# Tuning a minibinder against a bacterial mRNA interferase

How does a small helical protein grip a surface where acidic, basic and amide side chains lie among aromatic rings and leucines? Polar groups need new partners when they lose their water, while nonpolar groups need a close fit. That is the problem posed by this site on a bacterial mRNA interferase.

Target sequence: MRRGDLYLADLDPARPSEADKRRPVVIVSSDAMNRTVDRLGAGAVTVVPVTSNVTRIYDFQVLLPAEQTGLTQDSKAQAEQIRTISFSRLSAAPIGVVPPELMRRLDDALRLHLALT

Starting minibinder, 63 residues: DDWTDHDDDAYERFLEAMAEYKARNGRVTDRFDPADYGVSPADAARIVRHLGADQIRAILANV

Structure prediction before any mutation:
């Protein structure tokens, strides 16, 4: 598991679980933390949710084209909805990867949302 | 905790209404209620419950 990987995640544990109710997420926690979580098989990961609603892309969001990421449809990362979840909520394998240029845009979106320089 | 596609669509409509307000007035309002911006009271309550008022205020600063 690495920063920029796309996984399916269960963000809504209160609902009866069906495999197709999971949402894509981008891993944004540091790779130092990600290596520790991988080694332990447990812990918290920080993620940005992804939606297929691409009607408008705000500066705190990033377009994720399907052809560049491996997603099944064009999507966007909602950096303003950044959250920490249990590693156990991730799918066993990644479903795609955010390429370096789009990850730089996501970093800028996070800086904007978090008021960082 | 149960954020549906409907809730995501309502949230995105709320952001668009606030962006239009900012375009007309040169700033976002210091007071906001999603219900005042074209989302139903039920959808507004779910947005506030899921994100929290402080997080919504932070988001709207950047619309």

Every structure and outcome here is computed, with no laboratory measurement behind it. Each candidate mutates the binder and is compared with the template, the best design so far.

## 1. Positions 16 and 59

Which binds more strongly, the template or a candidate with glutamate 16 to tryptophan and isoleucine 59 to tryptophan?

Result: The template, by a wide predicted margin. Binder Glu16, in helix 1, makes a backbone hydrogen bond with target Tyr58, and binder Ile59, in helix 3, rests against target Phe60 and Glu80. The candidate cannot be placed reliably on the target, and neither mutation can be blamed separately.

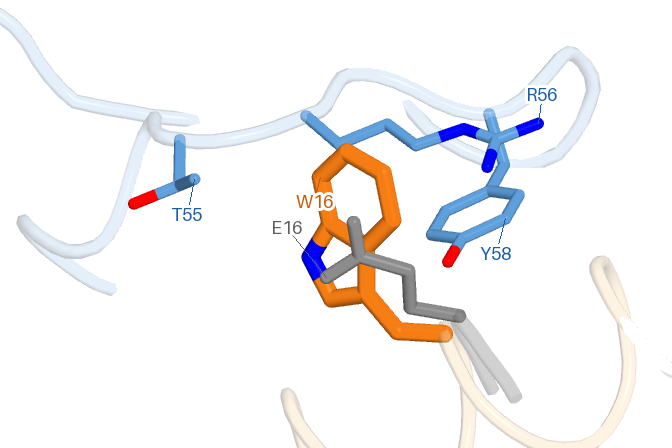
Glutamate 16 to tryptophan, overlaid on the template's pose, with the old side chain gray, the new one orange, and target Thr55, Arg56 and Tyr58 blue. Dashes in these pictures mark polar contacts in a single prediction; the discussion ignores those that don't recur across predictions.

## 2. Position 16

Does glutamate 16 to isoleucine leave binding unchanged?

Result: No, predicted binding falls steeply. No trustworthy complex emerges, although the glutamate's contact with target Tyr58 is only a backbone hydrogen bond. With target Arg56 nearby, an acid may suit this spot better than a branched hydrocarbon.

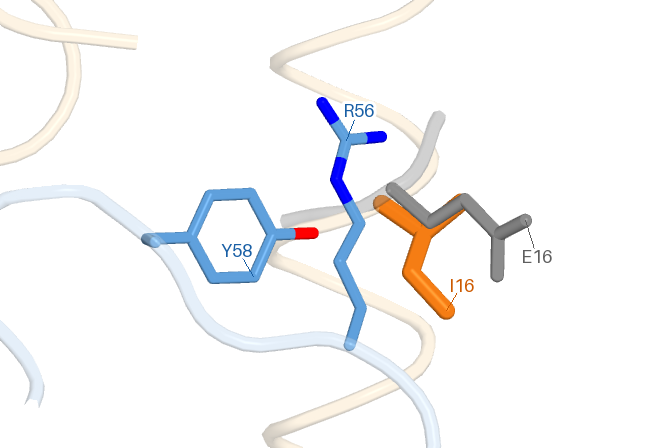
Glutamate 16 to isoleucine, overlaid on the template's pose beside target Arg56 and Tyr58.

## 3. Positions 2 and 16

Is a candidate with aspartate 2 to serine and glutamate 16 to aspartate a stronger or weaker binder than the template?

Result: Stronger, as modelled, and it becomes the template. In the binder's opening loop, Ser2 stays against target Asp12 and adds a backbone hydrogen bond to it. Binder Asp16 keeps the backbone bond with target Tyr58 and gains a further hydrogen bond there, while binder Ala19 settles against the same tyrosine. Removing an acid beside an acid could help, as could the shorter reach at position 16, but the effects are not separated.

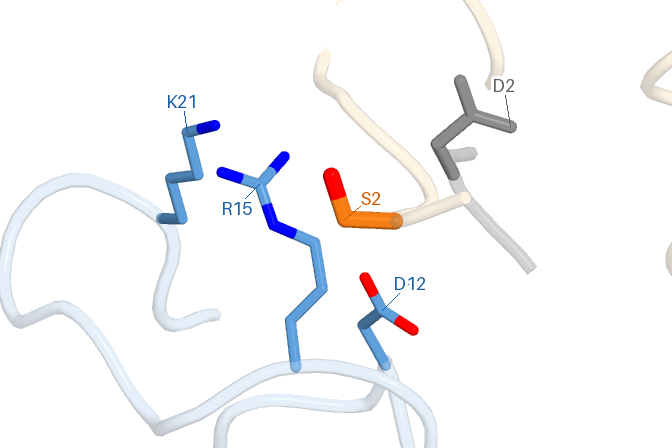
Aspartate 2 to serine, with target Asp12, Arg15 and Lys21.

## 4. Positions 2 and 50

What is the verdict on serine 2 to asparagine with histidine 50 to tryptophan?

Result: Favorable: predicted binding improves, and both mutations are carried forward. In helix 2, binder His50 touches and hydrogen-bonds to target Arg83. The larger tryptophan lies against target Leu11 and Arg83, with a hydrogen bond to target Gln81 and a backbone bond to the arginine. Binder Asn2 only grazes target Asp12 and Ala19. The gain comes despite lost hydrogen bonds from binder Asp8 to target Gln78 and from binder Glu12 to target Gln61.

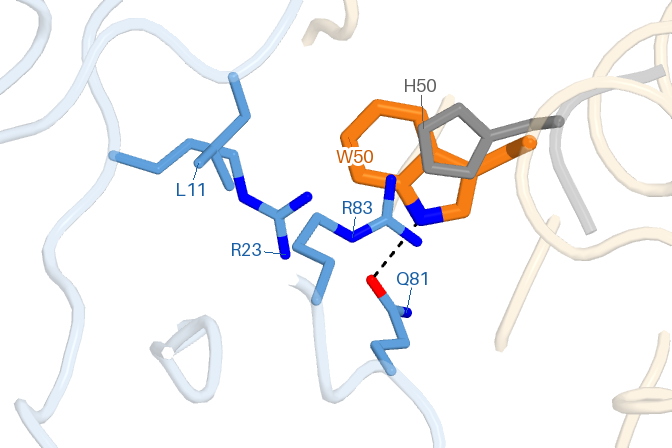
Histidine 50 to tryptophan, with target Leu11, Arg23, Gln81 and Arg83.

## 5. Position 50

Is reverting tryptophan 50 to histidine harmful or helpful to the complex?

Result: Harmful, the prediction says. Histidine still engages target Arg83 but gives up target Leu11 and Gln81, and the returning hydrogen bonds to target Gln78 and Gln61 do not compensate. This single mutation shows that the tryptophan contributes in its own right, probably because its broad ring covers nonpolar surface while also donating a hydrogen bond.

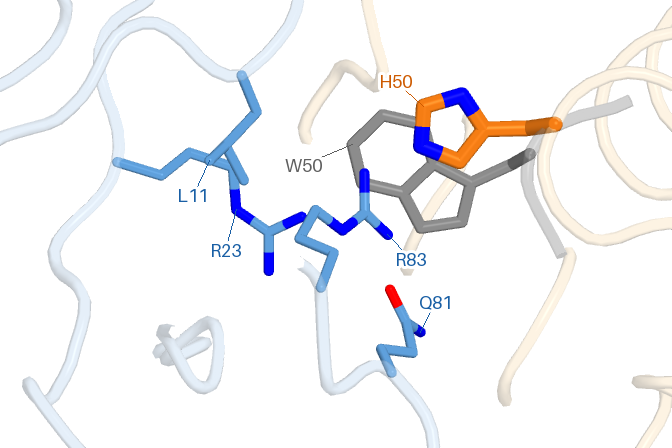
Tryptophan 50 to histidine, with target Leu11, Arg23, Gln81 and Arg83.

## 6. Positions 5 and 12

Is a candidate with aspartate 5 to tyrosine and glutamate 12 to serine worth pursuing?

Result: No, it is expected to bind far worse. In the template, binder Asp5 forms a salt bridge with target Lys21. Binder Glu12 forms one with target Lys76 and also meets target Gln78 and Asn53. Neutral replacements cannot pair charges with those lysines, which may be why no dependable pose is found. Either mutation, or both, could be responsible.

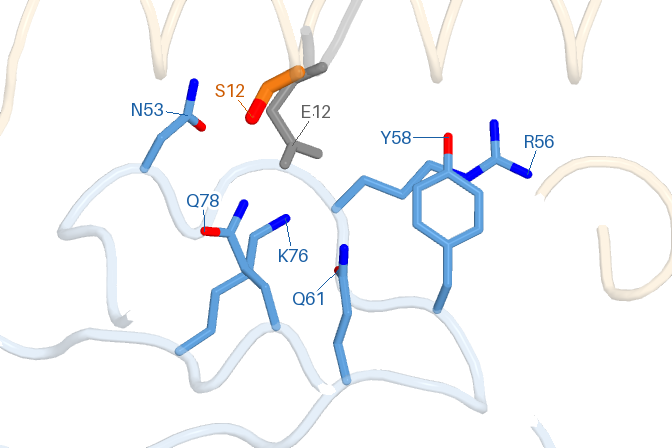
Glutamate 12 to serine, with target Asn53, Gln61, Lys76 and Gln78 among its neighbors.

## 7. Positions 50 and 62

How does tryptophan 50 to arginine with asparagine 62 to glutamine rank against the template?

Result: The template is predicted to bind much more strongly. Binder Arg50 loses the tryptophan's contacts and brings a positive charge close to target Arg83, and binder Leu51 parts from target Gln81. In helix 3, binder Gln62 preserves the asparagine's packing against target Phe60 and Leu112 and its hydrogen bond to that leucine's backbone.

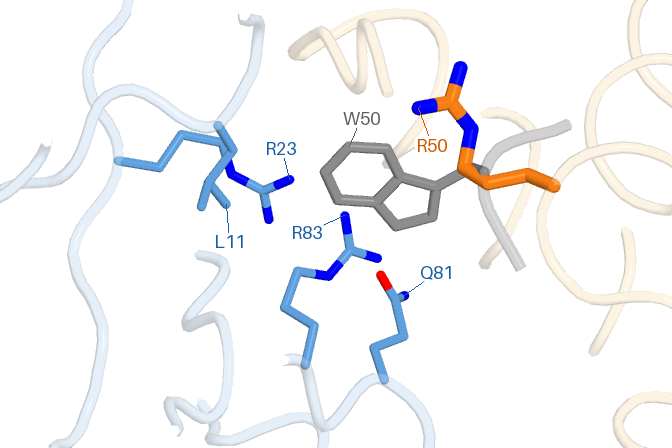
Tryptophan 50 to arginine, with target Leu11, Arg23, Gln81 and Arg83.

## 8. Position 50

Does tryptophan 50 to arginine, made alone, leave binding unchanged?

Result: No, computed binding goes down. The ring's contacts again give way to likely repulsion from target Arg83. The drop is smaller than in candidate 7, suggesting that binder Gln62 adds a cost there that its own contacts do not reveal.

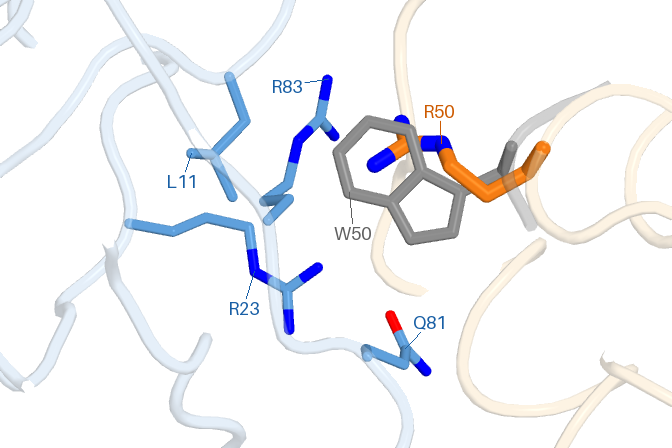
Tryptophan 50 to arginine as a single mutation, beside target Leu11, Arg23, Gln81 and Arg83.

## 9. Positions 15 and 16

Do leucine 15 to tryptophan and aspartate 16 to arginine make a stronger or weaker binder?

Result: Far weaker, by prediction, with no credible bound arrangement. In the template, binder Leu15 nestles against target Tyr58 and Phe60, while binder Asp16 bonds to that tyrosine and forms a salt bridge with target Arg56. Tryptophan may crowd the rings, and arginine would turn an attraction into a repulsion, but their shares of the loss are unknown.

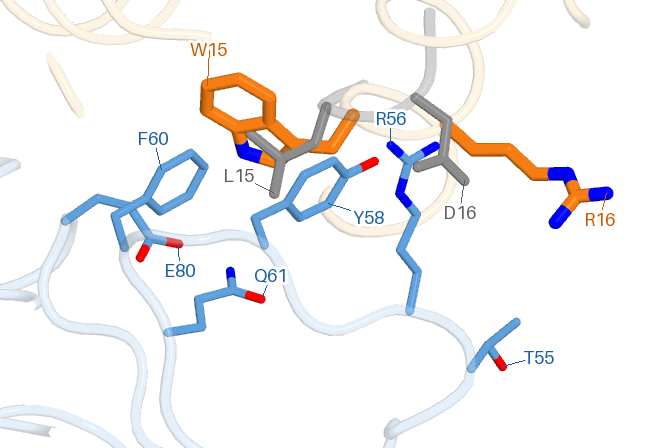
Leucine 15 to tryptophan and aspartate 16 to arginine, near target Arg56, Tyr58 and Phe60.

## 10. Position 60

What is the verdict on leucine 60 to alanine?

Result: Favorable: modelled binding improves, and this becomes the template. Neither side chain at this helix 3 position keeps up any contact with the target, so the contacts do not explain the gain.

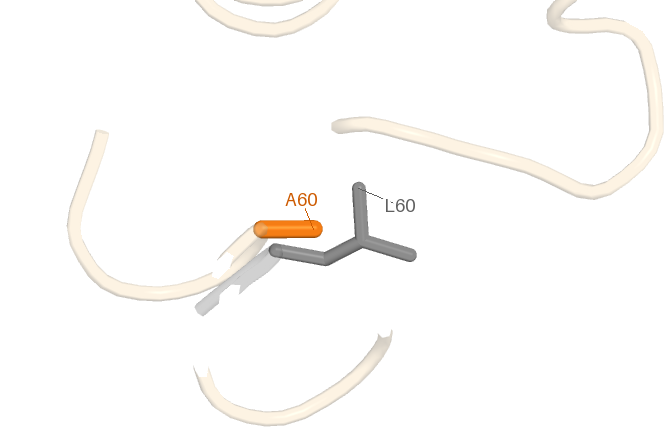
Leucine 60 to alanine, with no target residue near enough to draw.

## 11. Positions 9 and 51

Are aspartate 9 to glutamate and leucine 51 to phenylalanine harmful or helpful together?

Result: Very harmful to predicted binding. The longer acid at binder position 9 loses the hydrogen bond to target Asn53. Binder Phe51 meets target Gln81 as the leucine does, but the neighboring binder Trp50 comes away from target Leu11. Both mutations keep the chemical class and add size, which points to a problem of fit at one or both sites.

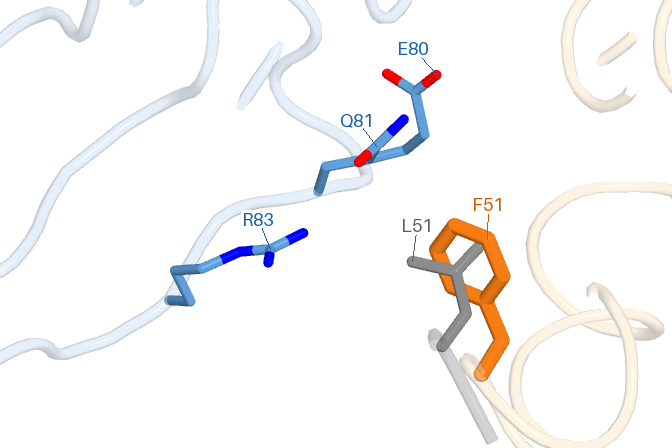
Leucine 51 to phenylalanine, with target Glu80, Gln81 and Arg83.

## 12. Positions 1 and 15

Is aspartate 1 to valine with leucine 15 to alanine worth pursuing?

Result: No, it is predicted to bind worse. Binder Asp1 merely brushes target Asp12, and valine there has no lasting partner. Binder Ala15 keeps the backbone bond and packing with target Tyr58 but cannot reach target Phe60. That lost nonpolar contact is the likelier cause, though it is not tested alone.

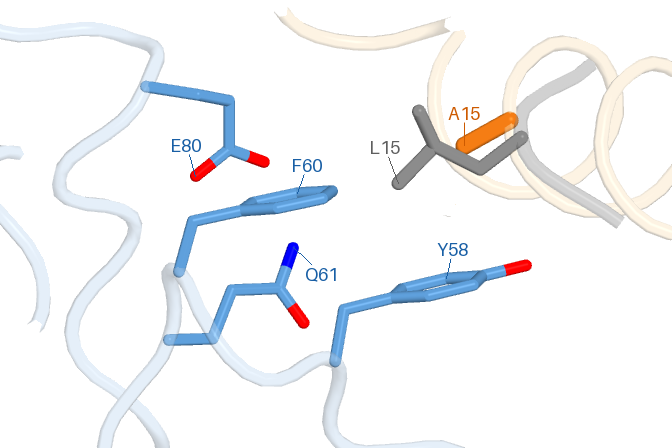
Leucine 15 to alanine, with target Tyr58, Phe60, Gln61 and Glu80.

## 13. Position 59

Which binds more strongly, the template or the candidate with isoleucine 59 to tyrosine?

Result: The template, and the computed gap is large. Binder Tyr59 hydrogen-bonds to the backbone of target Glu80 and reaches target His113, but leaves target Phe60. The binder shifts, separating its Trp50 from target Leu11 and Arg83 and its Asp9 from target Asn53. The ring seems to fit only at the expense of contacts elsewhere.

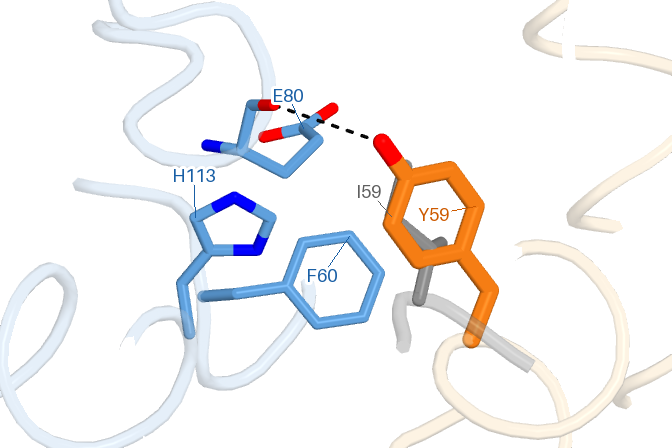
Isoleucine 59 to tyrosine, with target Phe60, Glu80 and His113.

## 14. Position 56

Does isoleucine 56 to leucine leave binding unchanged?

Result: Yes, predicted binding is about the same, and the template stays. Neither isomer steadily touches the target from this helix 3 position. Binder Ile59 gains contact with target His113, and binder Glu12 is no longer close to the like charge of target Glu80, but no clear benefit follows.

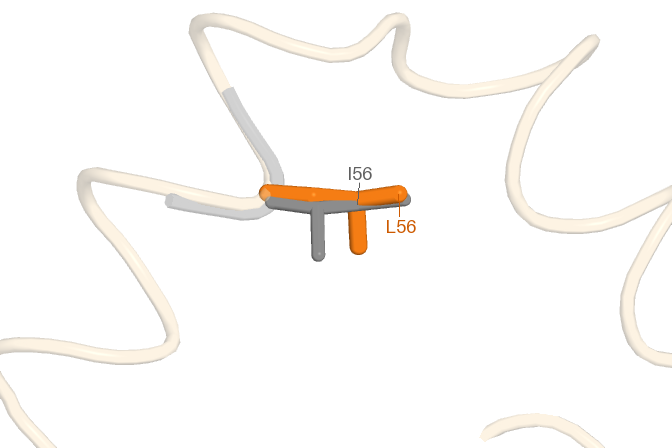
Isoleucine 56 to leucine, with no target residue close enough to show.

## 15. Position 1

Does aspartate 1 to glutamate give a stronger or weaker binder?

Result: Neither; it is modelled about on par with the template and is not kept. A glancing contact with target Asp12 becomes a backbone hydrogen bond. At a chain end, which is often mobile and exposed to water, such a bond may be worth little.

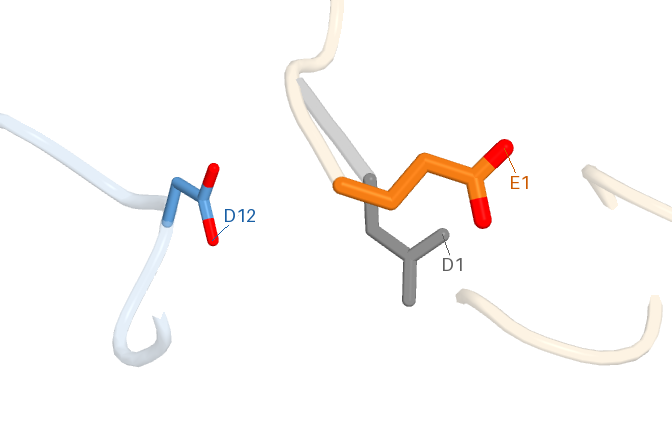
Aspartate 1 to glutamate, with target Asp12.

## 16. Position 62

What is the verdict on asparagine 62 to threonine?

Result: Unfavorable, with weaker predicted binding. Binder Thr62 still lies against target Phe60 and Leu112, and binder Gln55 even gains a hydrogen bond to the backbone of target Glu80. These contacts leave the decline unexplained.

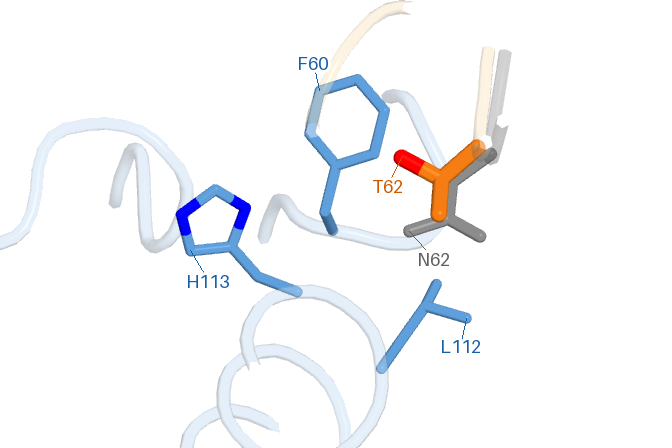
Asparagine 62 to threonine, with target Phe60, Leu112 and His113.

## 17. Position 59

Is isoleucine 59 to leucine harmful or helpful to the complex?

Result: Severely harmful, according to the prediction. Leucine still touches target Phe60 and Glu80, yet binder Trp50 loses its packing against target Leu11 and Arg83, and binder Leu51 leaves target Gln81. Hydrogen bonds to target Gln78 and Gln61 reappear, as they also do with tyrosine here. Moving a single methyl branch in helix 3 may be enough to alter how helix 2 sits.

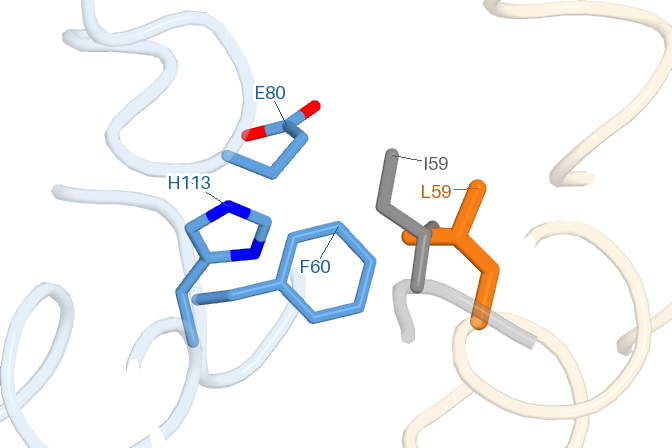
Isoleucine 59 to leucine, with target Phe60, Glu80 and His113.

## Which design ranks highest?

Candidate 10 does, and it is predicted to bind far better than the start. Its net mutations are aspartate 2 to asparagine, glutamate 16 to aspartate, histidine 50 to tryptophan and leucine 60 to alanine.

Final sequence: DNWTDHDDDAYERFLDAMAEYKARNGRVTDRFDPADYGVSPADAARIVRWLGADQIRAIAANV

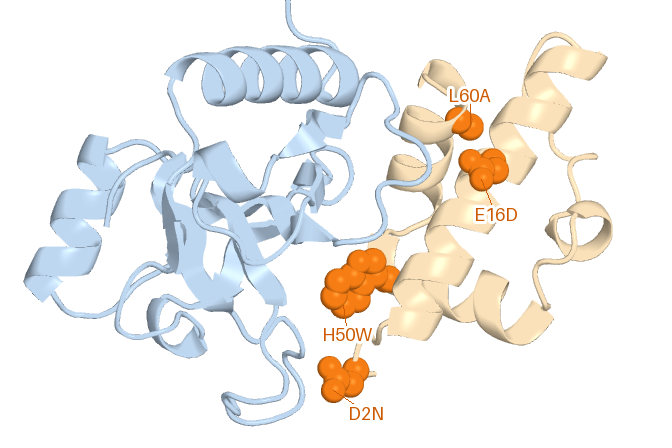
The whole final complex, with the target pale blue, the binder pale orange and side chains that differ from the start as orange spheres.

## What does this target want from a binder?

In helix 1, the predictions favor acids around a medium-sized nonpolar residue. Binder Asp8, Glu12 and Asp16 pair with target Arg23, Lys76 and Arg56, respectively, while binder Asp9 and Tyr11 hydrogen-bond to target Asn53 and Glu80. Binder Leu15 covers target Tyr58 and Phe60.

In helix 2, they favor tryptophan at position 50, spanning target Leu11, Gln81 and Arg83. In helix 3, they favor the particular shapes of binder Ile59 and Asn62 against target Phe60, and alanine over leucine at binder position 60, for reasons that remain unclear. Conservative mutations at binder positions 1 and 56 make little difference.

The predictions argue against a positive charge facing target Arg83, against giving up the acid at binder position 16, and against enlarging or rebranching binder Ile59. Paired mutations also caution, less firmly, against neutralizing binder Asp5 and Glu12, enlarging binder Asp9 and Leu51, or resizing binder Leu15. Throughout, they favor keeping the tryptophan's packing over gaining hydrogen bonds elsewhere.